Student: Which surface of the target, a YhcH/YjgK/YiaL family protein from Enterobacterales, does this nanobody cover?

Target sequence: MITFNISQNCHSVDLITRILKHPCLSLDVLSNKATGKYTAEGEDWFYIISEGVTAESINNQAEFHKEYGDIQMVIQGIEMIEFSNLRPDREEINTQATAPDLFFIPAHQTQSKVILNEGDYAVFYPSEIHKPMCNTADGSHHVKKVVVKFPCKLFFEPTLSL

Starting binder: QVQLVESGGGLVQAGGSLKVSCAASGRTFSSLTMAWFRQAPGKEREFVSGILRDGSSKYADSVKGRFTISRDNTKNTVSLQMDSLKPEDTAVYYCAASSGGLIVNKTPDDAHYWGQGTQVTVSS

In silico complex, binder last:
Amino acid sequence: MITFNISQNCHSVDLITRILKHPCLSLDVLSNKATGKYTAEGEDWFYIISEGVTAESINNQAEFHKEYGDIQMVIQGIEMIEFSNLRPDREEINTQATAPDLFFIPAHQTQSKVILNEGDYAVFYPSEIHKPMCNTADGSHHVKKVVVKFPCKLFFEPTLSL
Amino acid sequence: QVQLVESGGGLVQAGGSLKVSCAASGRTFSSLTMAWFRQAPGKEREFVSGILRDGSSKYADSVKGRFTISRDNTKNTVSLQMDSLKPEDTAVYYCAASSGGLIVNKTPDDAHYWGQGTQVTVSS
């Protein structure tokens, strides 16, 4: 998991840096764009602009992906995302997908937290467990956000013997 | 797990009214974004109306002013009141839900759970 603000160039992963420099992902463009699923010409990633209302953590579901990584960025509002430092176990990996590349694991404990303000983003690679749309300590928020889906083959690669 | 069961479909004359309802079970209903989609014979499933966790609602242009979506978090139901019905409103109406409180949008791809549908037929 990686977290930064879009206004800073402090990013060690070339792919993420290249994606976030694309003009379609500037806050000004995203703020004025309707919710929906979009592609960028000549790119192998796509993005989803969505709006919603956060809730208490117990009312949200932990999830993971197998084929795409997520760049989750707040366009307007505040979102807390819970996450786990553990990968899915054998039973969780075999969960039936609720939607394409979406696996809910509601029994998984998500004990780590990140708070995203406008322009803040978090990157979740395949197998990284996250529970988005959670309330902050101040309660519920309306959020406009973008999720960039980028193809990624890092899920369940064997650990290198180093 | 979320299970959705629609009811209230039927036959009605043009200009008439009908109410379809959807009962949700499983996860806490108040945490779901709820929507209605419809599918006419030979056509793609299309967005009709949606309602967020906080009760704010969205409508397709073709039904605005005629249809009203509502939710009852105590009964775990979402309803669609359909007034001034037209023959082109004839379709199977599907209840849909998304966990996480995110978007009611115009495509079926964002729905996580689906009901089996209820037939609405509007005669001339």

Tutor: It lies across several strands and their neighboring loops, which offer exposed backbone, nonpolar side chains and polar groups. All structures and outcomes here are computed predictions, not measurements. Numbering runs sequentially along each chain, without an antibody scheme, and each variant builds on the best design so far.

Student: The binder's His112, in CDR3, rests against target Thr98, Leu102 and Phe104. What does His112Asp do?

Tutor: Predicted binding is far weaker, and no reliable pose emerges. A carboxylate probably suits this largely nonpolar patch poorly.

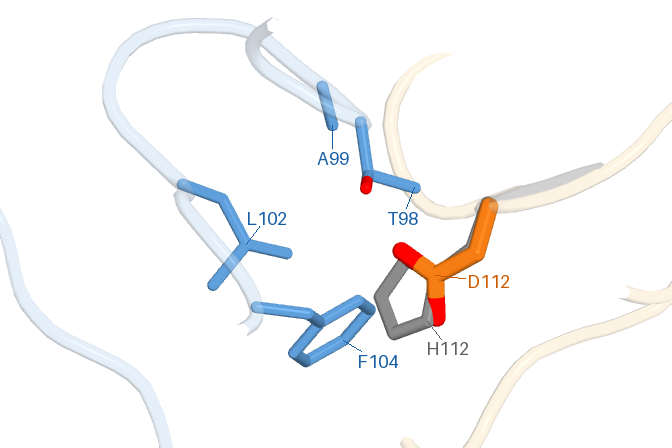
His112Asp is overlaid on the earlier pose, with the old side chain gray, the new one orange and target Thr98, Leu102 and Phe104 blue. Here and below, any dashes link polar atoms that lie close in one sampled model; some don't hold up in repeat predictions, and the text doesn't count them.

Student: In CDR3, Gly100 grazes target Met133, and Val104 has no consistent partner. What about Gly100Arg/Val104Thr?

Tutor: This variant is predicted to bind more tightly, so both mutations stay. Arg100 forms a salt bridge with target Glu63 and leans on target Leu102. Thr104 meets target Gly36 and Ile48 and hydrogen-bonds to target Ser50, as binder Asp110 now does. Either mutation could supply the gain.

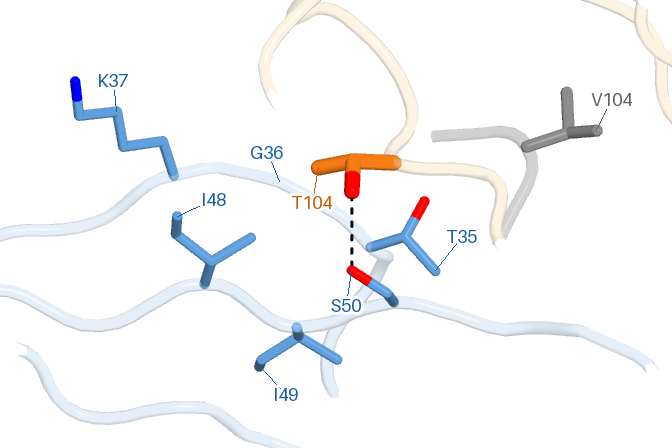
Val104Thr is shown beside target Gly36, Ile48 and Ser50.

Student: The binder's own Leu102 touches target Ser50, Glu51, Met133 and Lys145. How does Leu102Ile fare?

Tutor: Predicted binding is reduced. Isoleucine keeps those partners except Lys145, while contacts elsewhere rearrange. Branching nearer the backbone may fit this spot less well.

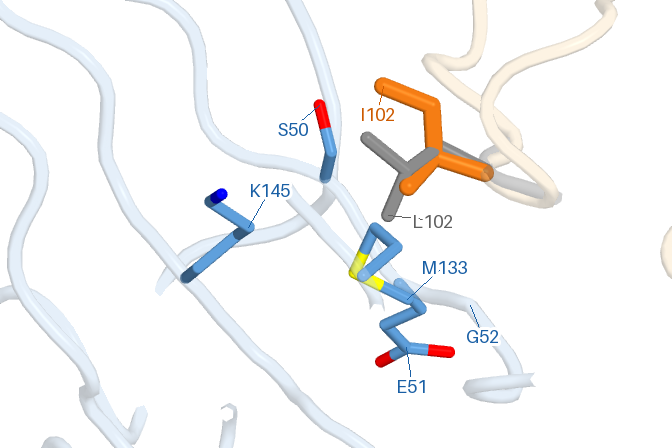
Leu102Ile appears among target Ser50, Glu51, Met133 and Lys145.

Student: And Arg53Pro/Gly101Asp? Arg53 in CDR2 contacts target Val53, Ala55 and Asn60, and both it and binder Gly101 hydrogen-bond to Val53's backbone.

Tutor: The pair is predicted to be very harmful, leaving the binder's placement uncertain. Proline cannot donate arginine's hydrogen bonds, and aspartate may strain a backbone suited to glycine, but their effects cannot be separated.

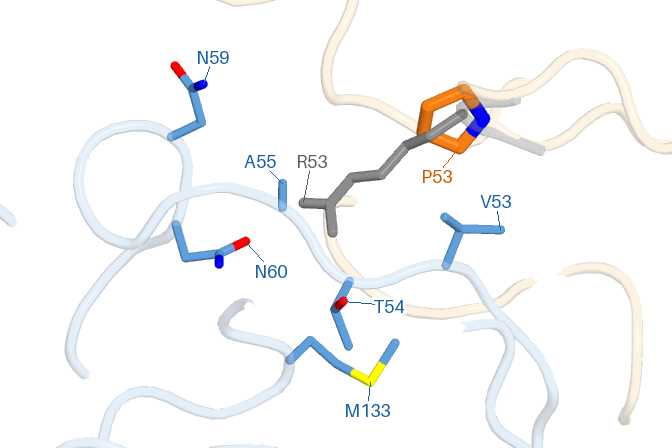
Arg53Pro is overlaid on the earlier pose near target Val53, Ala55 and Asn60.

Student: Binder Asp54 sits against target Val53, and binder Ser99 hydrogen-bonds to target Gln61. What follows from Asp54Glu/Ser99Asp?

Tutor: It is predicted to bind much worse. Both contacts survive and Asp99 reaches target Phe104, but binder Leu52, Arg53 and Gly101 lose packing or backbone pairing with target Val53. The extra length or the added charge may unsettle these loops.

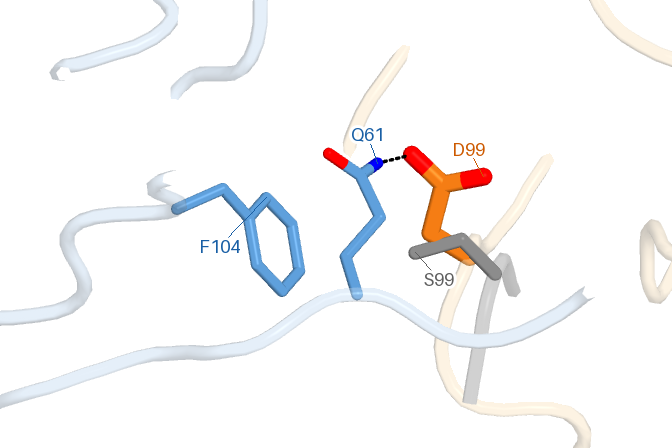
Ser99Asp is drawn with target Gln61 and Phe104.

Student: Asn105 in CDR3 touches target Thr35 and makes a backbone hydrogen bond to it. What about Asn105Gln?

Tutor: Predicted binding is weaker. The binder adopts another pose, with Gln105 against target Thr35 and Glu51 but without that bond. The longer amide may be awkward in this version of the loop.

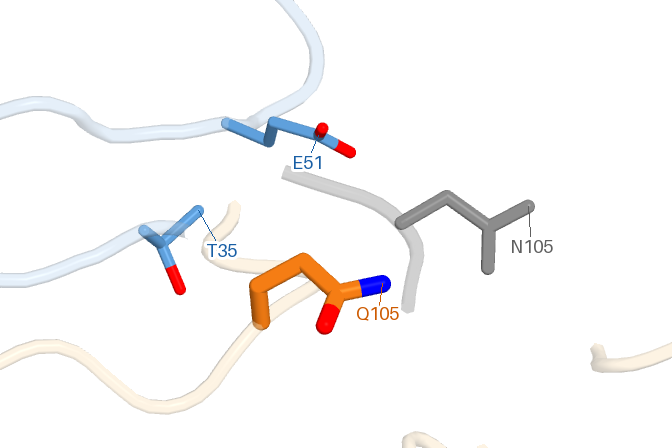
Asn105Gln is shown near target Thr35 and Glu51.

Student: Ser31 in CDR1 touches target Asn59, while binder Ile103 pairs backbones with target Glu51. What does Ser31Phe/Ile103Leu give?

Tutor: Predicted binding is greatly reduced, with no dependable pose. The ring might crowd Asn59, or leucine might support the pairing less well.

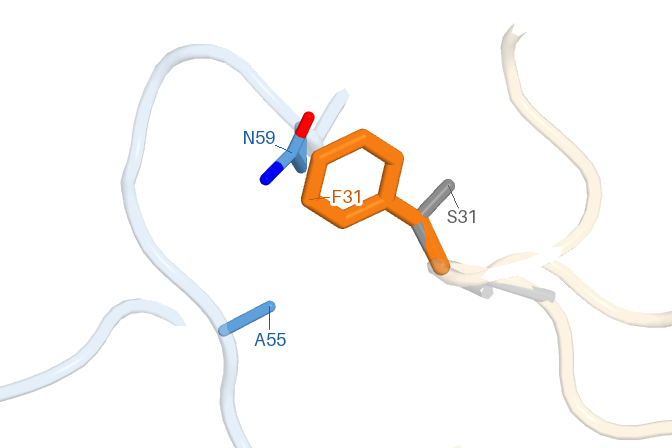
Ser31Phe is overlaid on the earlier pose beside target Ala55 and Asn59.

Student: How about Thr104Tyr, where the binder meets target Gly36 and Ile48 and hydrogen-bonds to Ser50?

Tutor: That is predicted to bind more weakly. Tyrosine lies against target Thr35, Ile48 and Ser50, but neither it nor binder Asp110 hydrogen-bonds to Ser50. Its hydroxyl probably sits too far out to replace threonine's.

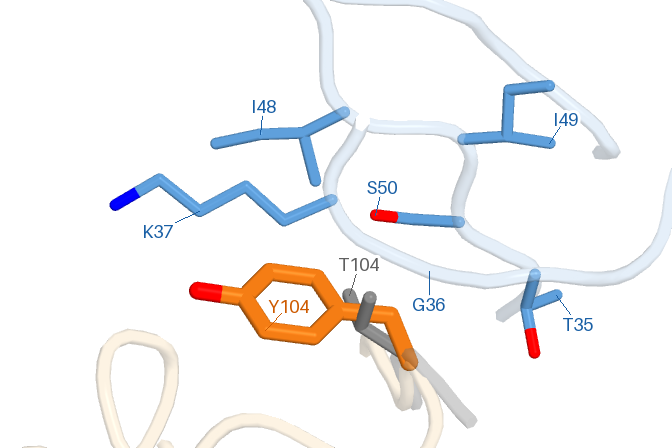
Thr104Tyr appears with target Thr35, Gly36, Ile48 and Ser50.

Student: Binder Ser31 touches target Asn59, binder Asn105 bonds to target Thr35, and binder Lys106 has no regular contact. What happens with Ser31His/Asn105Gln/Lys106Asn?

Tutor: Predicted binding is improved, making this the best design so far. His31 adds a hydrogen bond to Asn59, Gln105 keeps the backbone bond to Thr35, and Asn106 bonds to Thr35's backbone. Since Asn105Gln alone is predicted to be harmful, its companions probably outweigh or accommodate it.

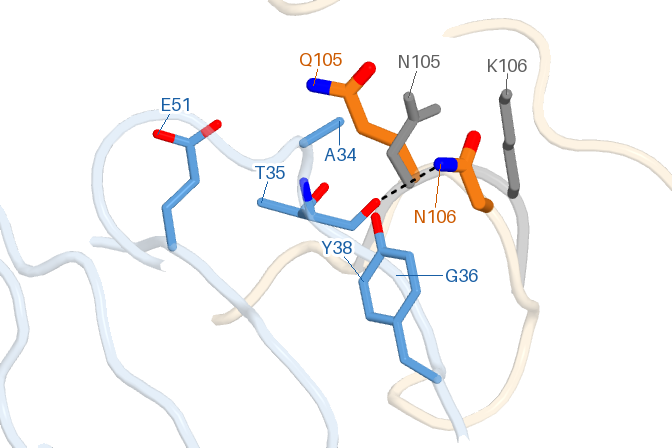
Asn105Gln/Lys106Asn is shown around target Ala34, Thr35 and Gly36.

Student: Binder Arg53 still contacts target Val53, Ala55 and Asn60, and binder Asp109 forms a salt bridge with target Lys37. And Arg53Tyr/Asp109Gln?

Tutor: The variant is predicted to bind worse. Tyr53 keeps the packing but moves its hydrogen bonds to target Thr54 and Ser140, while Gln109 trades the salt bridge for contact with target Ile48. Either exchange could be responsible.

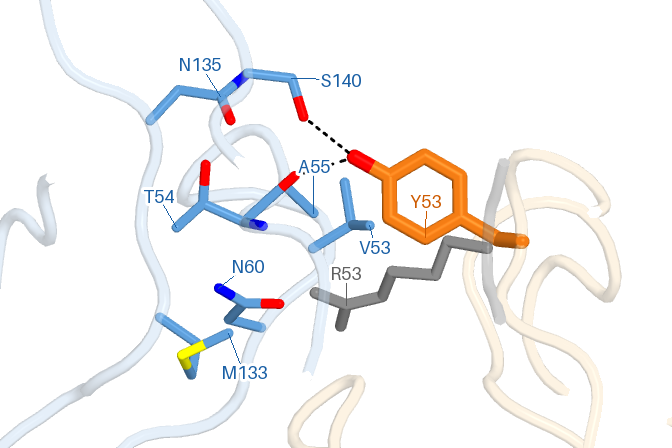
Arg53Tyr is drawn among target Val53, Thr54, Ala55, Asn60 and Ser140.

Student: Thr107 in CDR3 lies on target Gly36 and Lys37. What does Thr107Tyr do?

Tutor: Predicted binding is stronger, and the mutation is carried forward. Tyrosine also reaches target Ile48, and binder Asn106 pairs backbones with target Thr35. The ring's broader packing seems to outweigh the loss of bonds from binder Asp109 and Asp110 to target Lys37 and Ser50.

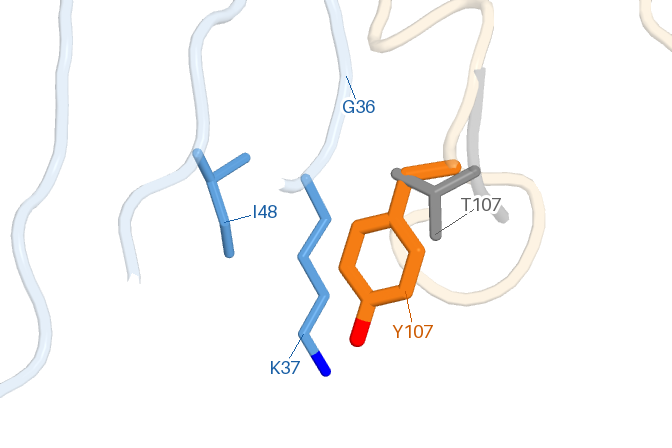
Thr107Tyr appears beside target Gly36, Lys37 and Ile48.

Student: What about Leu52Asn/His112Asn? Binder Leu52 covers target Gly52 and Val53, and binder His112 now rests on target Phe104.

Tutor: Predicted binding is essentially unchanged, and the pair is not kept. Asn52 retains Val53, Asn112 only brushes target Leu102 and Phe104, and binder Gly101 loses its backbone pairing. Tolerance of a neutral amide at 112 suggests that aspartate's problem is its charge.

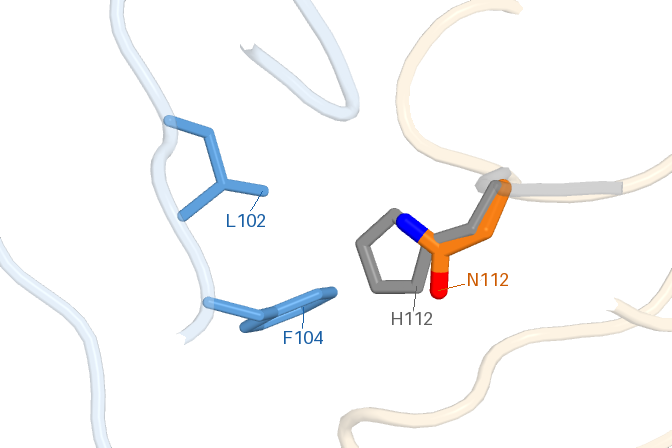
His112Asn is shown with target Leu102 and Phe104.

Student: Arg27 in CDR1 bonds to target Asn59's backbone and touches target Gln61, while binder Tyr107 spans target Gly36, Lys37 and Ile48. How does Arg27Pro/Tyr107Arg fare?

Tutor: It is predicted to be harmful. Pro27 makes no lasting contact and Arg107 touches only Lys37, although binder Asp109 and Asp110 regain their bonds. Losses at either mutated position may explain it.

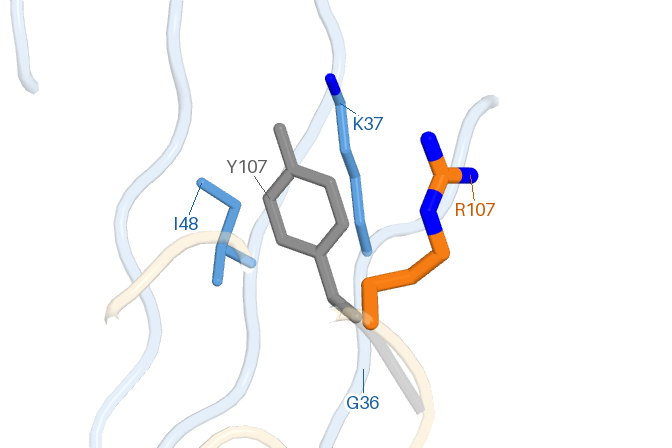
Tyr107Arg is drawn near target Gly36, Lys37 and Ile48.

Student: Binder Asp54 now hydrogen-bonds to target His142. What comes of Asp54Gln?

Tutor: Predicted binding is much weaker. Gln54 touches target Val53 but lacks the His142 bond, and binder Arg53, Asn106 and Tyr107 lose contacts too. Together with the glutamate variant, this suggests a need for a short carboxylate.

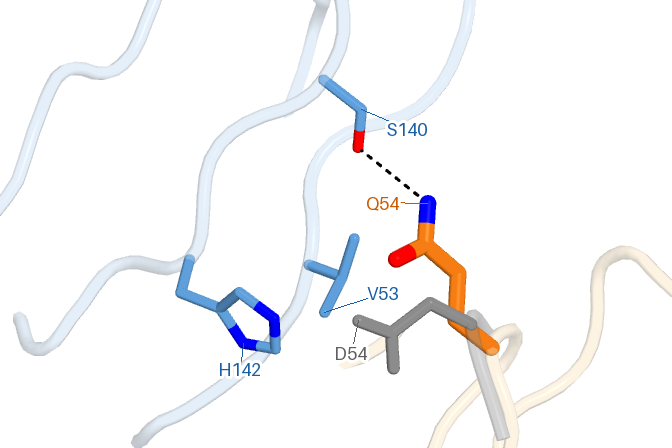
Asp54Gln appears with target Val53, Ser140 and His142.

Student: Binder Ser99 now just skims target Asn60, Gln61 and Phe104. And Ser99Leu?

Tutor: That mutation is predicted to be helpful and joins the best design so far. Leucine settles against Phe104, and binder Gln1 gains a hydrogen bond to target Gln96. Covering the aromatic ring with a nonpolar side chain is the likely benefit.

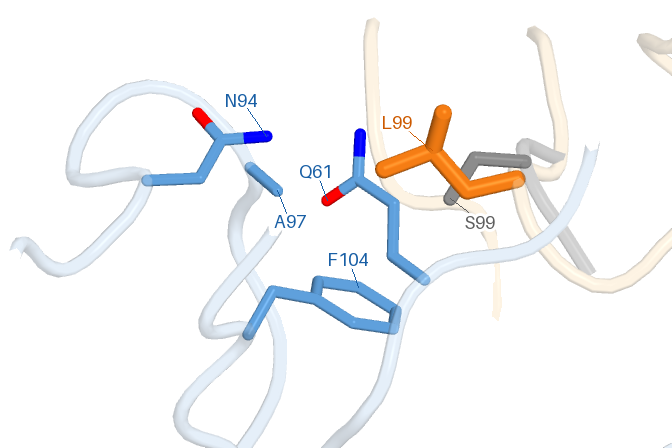
Ser99Leu is shown among target Gln61, Asn94, Ala97 and Phe104.

Student: What about Leu99Ala/Thr104Val? Binder Leu99 meets target Phe104, while binder Thr104 touches target Gly36 and bonds to target Ser50.

Tutor: Predicted binding is reduced. Ala99 still touches Phe104, and Val104 contacts target Gly36, Ile48 and Ser50 without the hydrogen bond. Alanine's smaller surface, the missing hydroxyl or both could account for it.

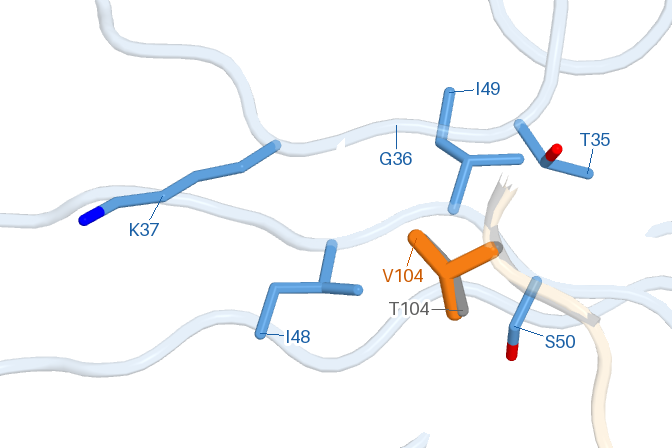
Thr104Val is drawn beside target Gly36, Ile48 and Ser50.

Student: Binder Ile103 pairs with target Glu51 through its backbone. What does Ile103Ser do?

Tutor: It is predicted to bind far more weakly. The pose shifts, Ser103 has no stable partner, and binder Thr104 lets go of target Gly36 and Ser50. Isoleucine favors an extended backbone, so it may hold this segment in shape for pairing.

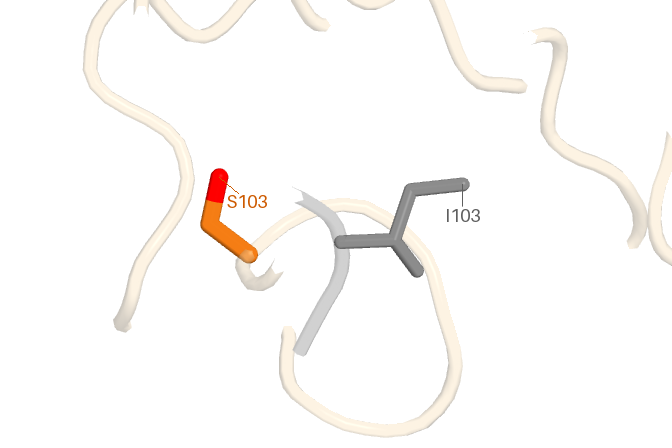
Ile103Ser is shown with the earlier binder overlaid on the new pose.

Student: And His31Asn/Ile103Glu/Asp109Asn? Binder His31 and Ile103 bond to target Asn59 and Glu51 respectively, and binder Asp109 grazes target Thr98, Ala99 and Pro100.

Tutor: This variant is predicted to bind far worse. Asn31 keeps its bond and Asn109 touches Pro100. Glu103 preserves the backbone pairing but brings negative charge beside Glu51, and binder Leu102 and Asn106 lose contacts. Repulsion is plausible, though the mutation is not isolated.

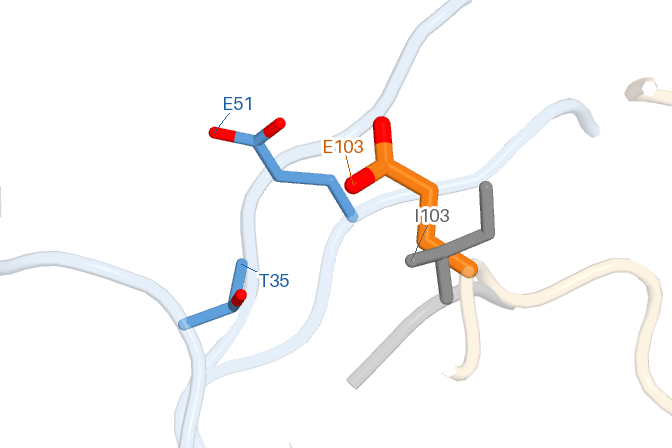
Ile103Glu appears near target Thr35 and Glu51.

Student: Which design is best overall?

Tutor: The one carrying Ser31His/Ser99Leu/Gly100Arg/Val104Thr/Asn105Gln/Lys106Asn/Thr107Tyr. It is predicted to bind far more tightly than the start, with a confidently modelled interface.

Its sequence: QVQLVESGGGLVQAGGSLKVSCAASGRTFSHLTMAWFRQAPGKEREFVSGILRDGSSKYADSVKGRFTISRDNTKNTVSLQMDSLKPEDTAVYYCAASLRGLITQNYPDDAHYWGQGTQVTVSS

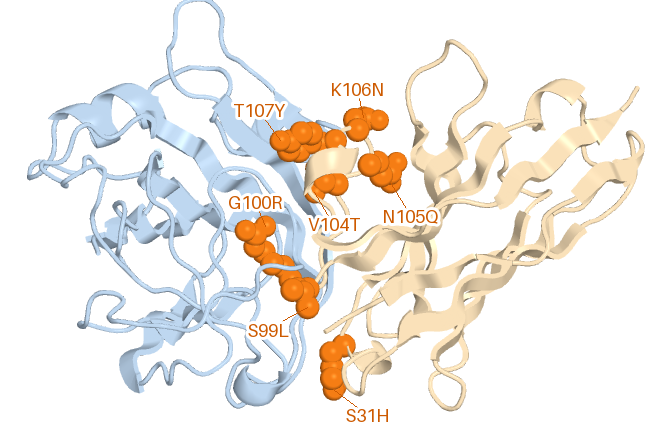
The final complex has the target pale blue, the binder pale orange and the changed side chains as orange spheres.

Student: So what does this target want from a binder?

Tutor: The predictions favor a CDR3 that pairs its backbone with target Glu51 and Val53, using binder Gly101, Leu102 and Ile103. Around that segment they favor nonpolar leucine at binder position 99 against target Phe104, a small hydroxyl at 104 for target Ser50, and an aromatic ring at 107 over target Gly36, Lys37 and Ile48. In CDR2, they favor keeping Arg53 and the short Asp54 beside target Val53 and His142. Binder Arg100, facing target Glu63, and the hydrogen-bonding His31 and Asn106 also look useful, though only combined mutations support them.

The predictions disfavor negative charge at binder position 112 and probably 103, serine at 103, isoleucine at 102, a bulky ring at 104 and longer side chains at 54.